# Mutating a minibinder against a DUF3718 protein

The starting design is a 90-residue minibinder whose second and third helices lie against a DUF3718 domain-containing protein from Pseudoalteromonas.

Target sequence: MKIAATLLLSPLLLATSLSATAGNVEFVAADNSVATQLCVAVGTNHRLTLIKELQDHRISRAIVADKLVCNDMTVPQFAKKFALHKTARLLKIDFTTDTSIRDIAMTDSKQAVVVSGSR

Starting binder: DREAFARVRRRYFRLRRSPGYDPGDPLIAAVANMHEMNEMLDDLLDEMDAKEEAGEMTPEDRRDLRDYKEQFRKDLRIFRRLVREAEAQQ

On the binder's helix 2, M37 and M40 rest against target I51, and M40 also reaches target R61 and L90. Binder E36, E39 and D43 form salt bridges with target R61, while binder E47 pairs with target R47 and R89. Helix 3 adds salt bridges, packing around target L48 and I51, and a hydrogen bond to target Q55.

All structures and binding outcomes here are computational estimates, and none has been measured. Each step mutates the baseline, meaning the best binder so far.

## 1. Is A4→L worth making?

Not for binding, as no change is expected. Neither alanine nor leucine at this helix 1 position keeps contact with the target, so the starting design remains the baseline.

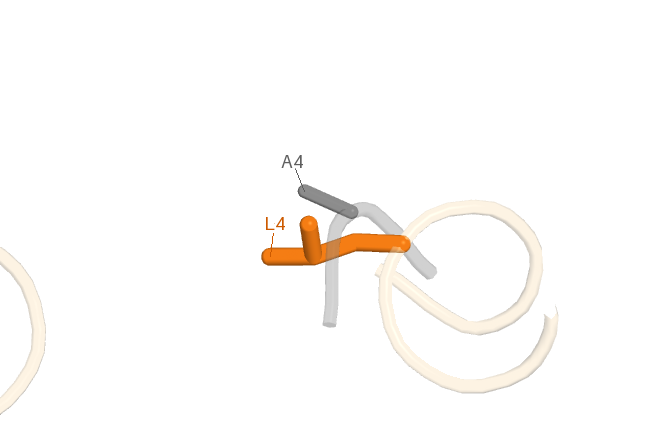
A4→L, with the old side chain in gray overlaid on the new pose, the new one in orange, and no target residues (otherwise blue) near enough to draw. These views use one predicted model apiece and draw its polar contacts as dashes; the text counts only contacts that most of the models share.

## 2. Does M40→F leave binding increased, decreased or unchanged?

Decreased, by prediction, so M40 stays. The methionine on helix 2 nestles among target I51, R61 and L90, whereas the phenylalanine variant cannot be placed reliably. A flexible chain may fit this spot better than a rigid ring.

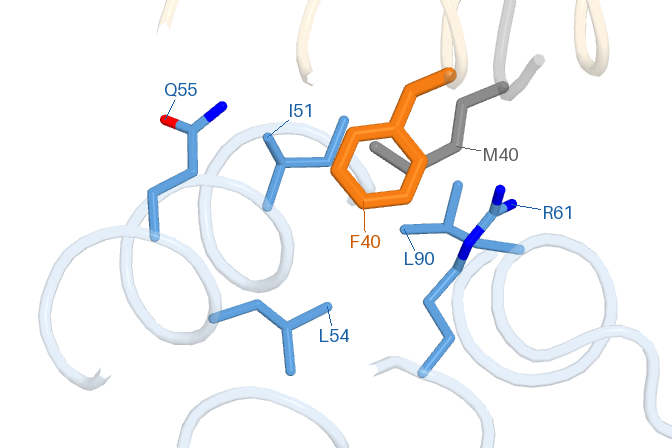
M40→F with target I51, L54, Q55, R61 and L90.

## 3. Would M48→Q bind better or worse than the baseline?

Worse, in the model, and it is dropped. M48 on helix 2 only grazes target R47, yet with glutamine the binding pose becomes uncertain. So faint a contact does not explain the decline.

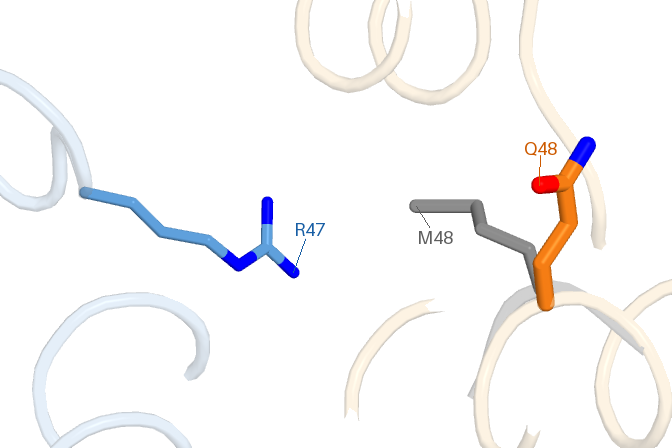
M48→Q overlaid on the earlier pose, with target R47.

## 4. Would E52→K raise or lower binding?

Neither is expected, and the baseline stands. The charge reverses at a helix 2 position where neither side chain steadily meets the target.

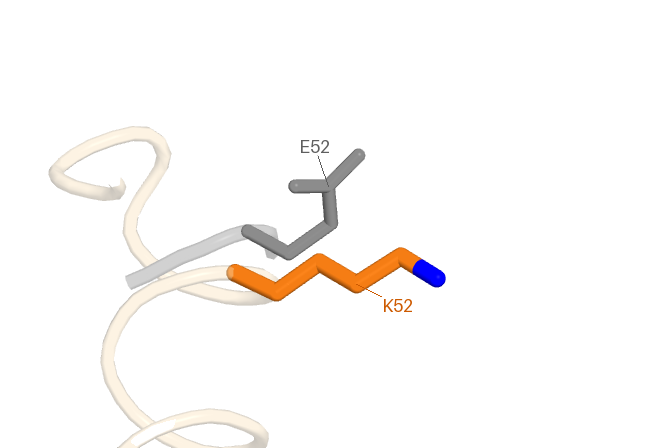
E52→K, with no target residue close enough to draw.

## 5. Is D64→L cause for worry or for hope?

Worry, since binding is predicted to worsen. D64 on helix 3 forms salt bridges with target R47 and K86. Leucine cannot pair with those charges, which may be why the variant finds no dependable pose. D64 is retained.

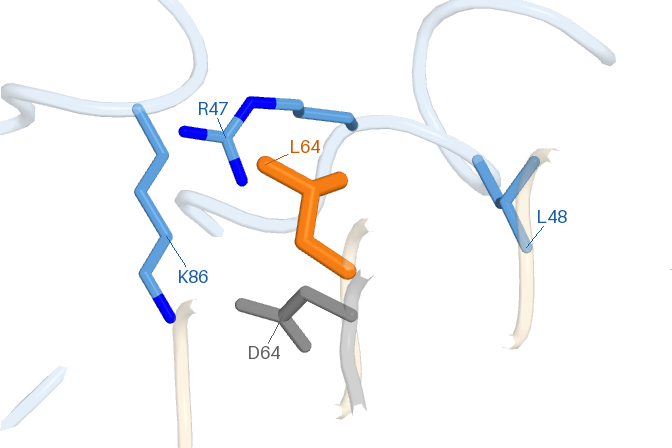
D64→L overlaid on the earlier pose, with target R47, L48 and K86.

## 6. If we introduce D67→P, what should we expect?

A predicted improvement, making this the new baseline. D67 on helix 3 brushes target L48, while proline has no lasting contact. Elsewhere, binder E36 gains a hydrogen bond to the backbone of target R61, and binder M40 reaches target L54. Binder D64 loses its bridge to target K86, and binder Q71 its packing against target L48.

Proline tends to bend helices, so it may help indirectly by adjusting how the binder sits.

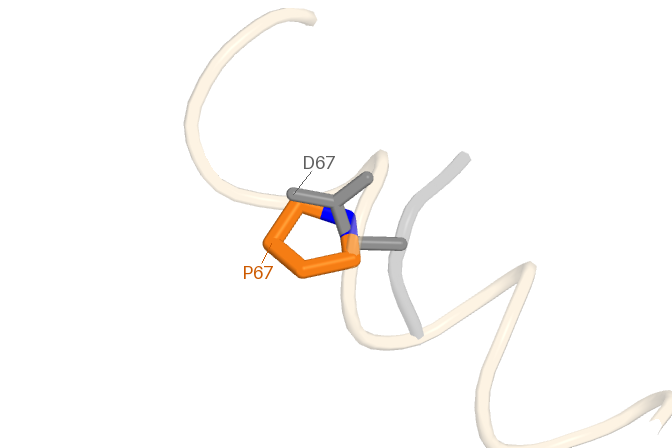
D67→P, with the old binder overlaid on the new pose and no target residue within drawing range.

## 7. Are M37→I, E47→A and Q71→R worth making together?

Probably not: predicted binding falls sharply, and the set is discarded. On helix 2, M37 lies against target Q55 and R58, with a backbone hydrogen bond to the former, and binder E47 pairs with target R47. Q71 on helix 3 only skims target Q55.

The variant has no reliable pose. Losing the salt bridge or putting a branched side chain at 37 could each hurt, but neither is tested alone.

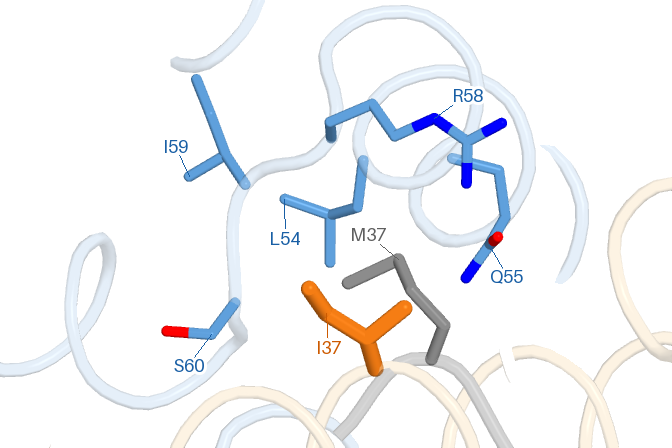
M37→I with target L54, Q55, R58, I59 and S60.

## 8. How would you classify the effect of E36→D, L44→G and D64→T?

As a large predicted decrease, so the baseline holds. Binder E36 contacts target S60 and holds target R61 by a salt bridge and a backbone hydrogen bond. Aspartate still bonds to target R61 and adds target K92, but loses the serine contact. Binder L44 rests on target I51, whereas glycine merely brushes target L48 and I51. Threonine at 64 loses a faint contact with target L48.

The pose shifts, bringing binder E47 and M48 onto target L48 and breaking binder D43's bridges to target R61 and K92. Glycine removes hydrophobic bulk and can loosen helix 2, making it a plausible but unproven cause.

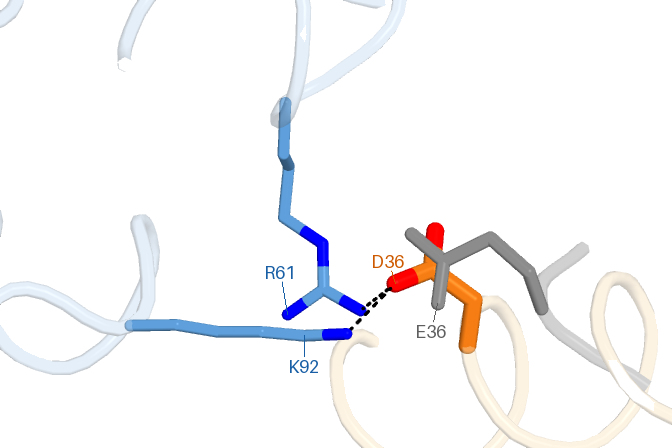
E36→D, with the old binder overlaid on the new pose, beside target R61 and K92.

## 9. Would a variant with M40→S, D43→E and D64→F bind better or worse?

Worse, as computed, and it is set aside. Binder M40 fits against target I51, L54 and R61, while the small serine hardly reaches target I51, Q55 and R61. Glutamate at 43 keeps the bridge to target R61 but loses target K92. Phenylalanine at 64 trades a light touch on target L48 for packing against target K52, and the pose moves. Lost packing at 40 may contribute, though the effects cannot be separated.

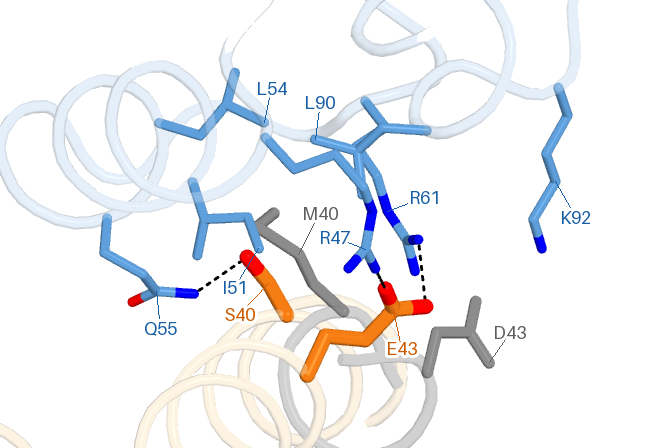
M40→S and D43→E with target R47, I51, L54, Q55, R61, L90 and K92.

## 10. Would E36→T, M40→H and L41→S raise or lower binding?

They are expected to lower it greatly, and none is kept. In the baseline, binder E36 grips target R61, and binder M40 and L41 both cover target I51. The variant cannot be positioned with confidence. Removing an acid while making two hydrophobic side chains polar probably leaves helix 2 poorly matched to this surface.

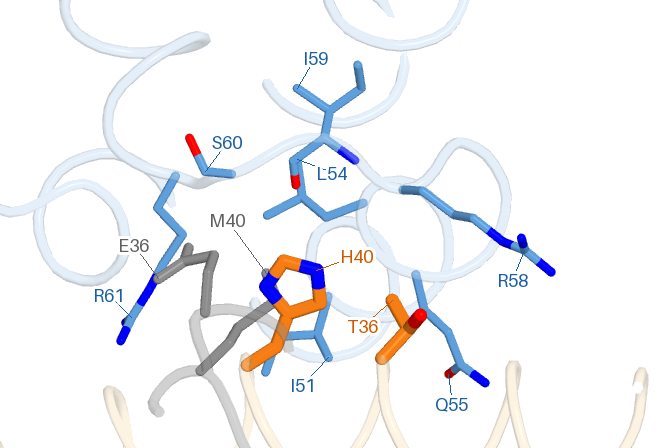
M40→H and E36→T with target I51, L54, Q55, R58, I59, S60 and R61.

## 11. Should I welcome or worry about N33→M, E36→Y and Y68→W?

Worry, as predicted binding is far worse, and the baseline stays. Binder N33 and E36 hydrogen-bond to the target's backbone at R58 and R61 respectively, and Y68 on helix 3 leans on target L48. No trustworthy pose emerges for the variant. Lost polar bonds, including the salt bridge at 36, or added bulk could be responsible.

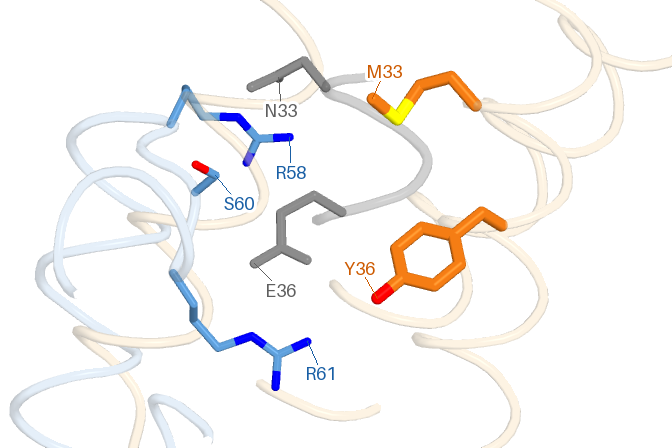
E36→Y and N33→M overlaid on the earlier pose, with target R58, S60 and R61.

## 12. If we introduce D75→N, how should the binder fare?

Improvement is expected, and the mutation joins the baseline. D75 on helix 3 pairs with target R58, whereas the neutral asparagine hydrogen-bonds to target Q55. Binder M34, M37 and Q71 gain packing against target Q55, L54 and L48 respectively, while binder D43 loses its bridge to target R61. The broader packing appears to outweigh the lost salt bridges.

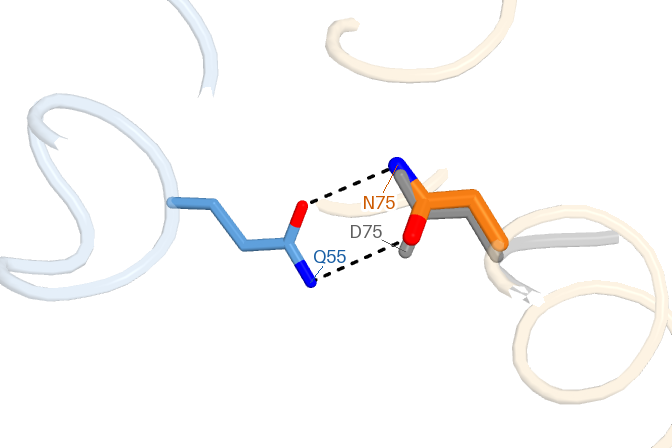
D75→N, with the old binder overlaid on the new pose, beside target Q55.

## 13. Is it worth combining A30→R, N33→H and P67→D?

Probably, yes. A gain is predicted, and all three are carried forward. On helix 2, A30 scarcely reaches target R58, while arginine packs against it despite their like charges. Binder N33 also rests on target R58. Histidine keeps that contact, adds target Q55, and hydrogen-bonds to the backbone of target L54 and I59.

Position 67 returns to aspartate and grazes target L48 either way. Binder E60 loses a bridge to target K86, and binder D64 a hydrogen bond to target H46. Histidine's new bonds are an appealing explanation, but no variant isolates them.

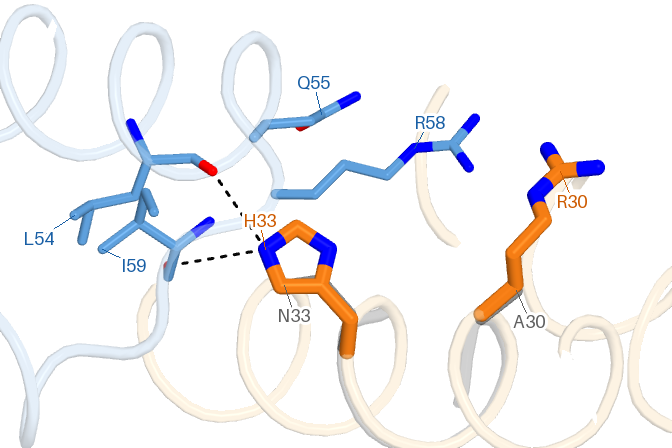
N33→H and A30→R with target L54, Q55, R58 and I59.

## 14. Is binding increased, decreased or unchanged by E3→A?

Unchanged, in the prediction, so E3 stays. This helix 1 position has no stable target contact with either side chain.

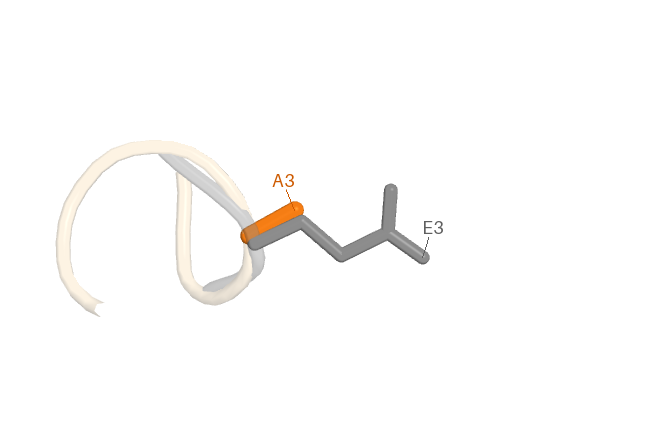
E3→A, with no target residue near enough to show.

## 15. Would N75→R bind better or worse than the baseline?

Worse, as modelled, so N75 remains. Arginine keeps the hydrogen bond to target Q55 and adds packing against it, and binder D43 gains a bridge to target K92. These contacts do not explain the decline, though a long, positive side chain may be ill suited to such a basic surface.

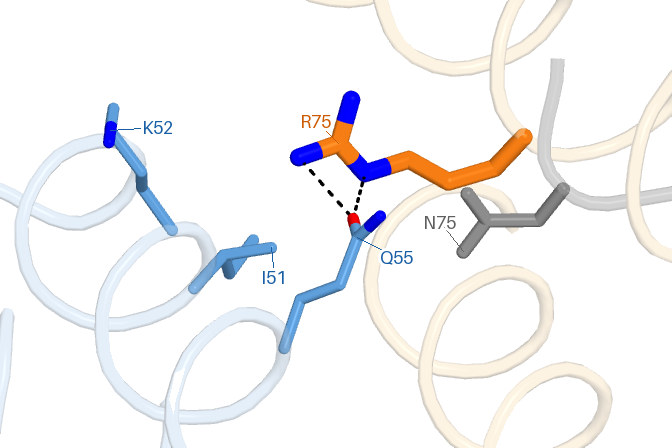
N75→R with target I51, K52 and Q55.

## 16. Would R17→A, E53→A and R73→K raise or lower binding?

Neither, by prediction, and they are not adopted. The positions lie on helices 1, 2 and 3 respectively, and none engages the target consistently before or after.

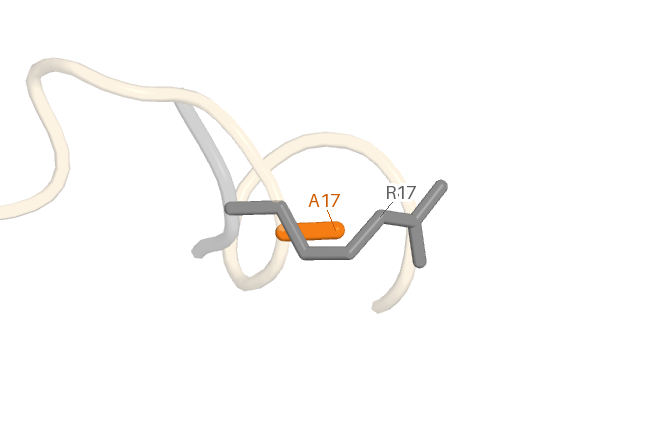
R17→A, with no target residue within drawing range.

## 17. Should R7→E, D42→F and E53→A worry or encourage me?

Neither, as they seem to leave predicted binding alone, and the baseline is unchanged. Position 7 on helix 1 and positions 42 and 53 on helix 2 make no sustained target contact in either form, even with a bulky ring at 42.

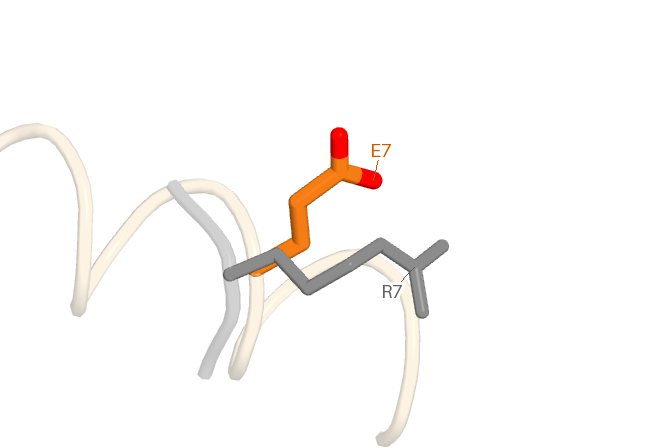
R7→E, with no target residue close enough to appear.

## 18. If we introduce P19→G, D46→A and R84→D, what should we expect?

No meaningful change is predicted, so they are left out. These residues sit in a loop, helix 2 and helix 3 respectively, and old and new side chains alike lack a steady partner on the target.

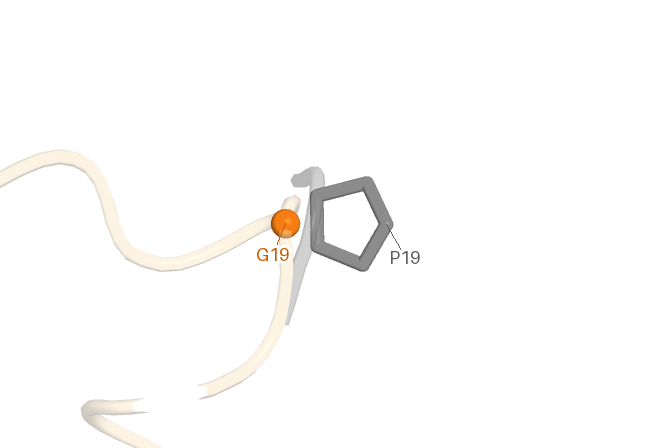
P19→G, with no target residue near enough to draw.

## What does this target want from a binder?

The best design comes from step 13 and differs from the start by A30→R, N33→H and D75→N. It is predicted to bind far better than the starting design, with a confidently modelled interface.

Final binder: DREAFARVRRRYFRLRRSPGYDPGDPLIARVAHMHEMNEMLDDLLDEMDAKEEAGEMTPEDRRDLRDYKEQFRKNLRIFRRLVREAEAQQ

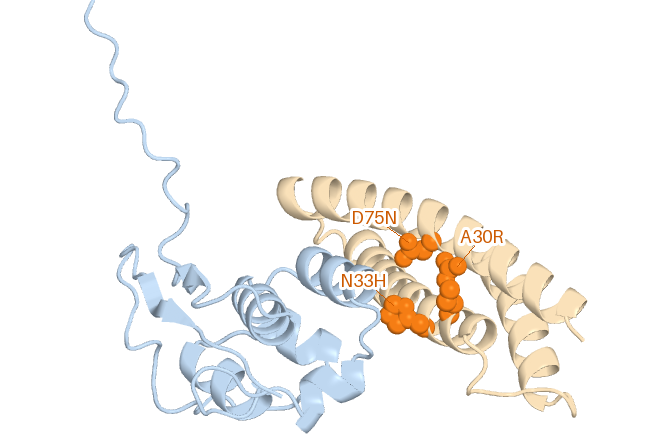
The final complex, with the target pale blue, the binder pale orange and side chains that differ from the start as orange spheres.

The predictions favor a hydrophobic face on helix 2, with binder M37, M40 and L41 covering target I51 and L54, flanked by binder M34 and L44. Flexible methionine is preferred to phenylalanine at 40. Acids border this face, with binder E36 holding target R61 and binder E47 pairing with target R47, although the evidence for them comes from combined mutations.

They also favor a compact, neutral hydrogen-bonding side chain at 75, facing target Q55, while binder Y68 and Q71 cover target L48. Near the target's R58 and I59 loop, binder H33 supplies hydrogen bonds to the backbone and binder R30 adds packing, both supported only as part of a set.

The predictions argue against arginine at 75, glutamine at 48, leucine at 64 in the starting design, and sets of mutations that strip helix 2 of its hydrophobic or acidic contacts. The mutations tried at positions without steady target contact bring no predicted gain.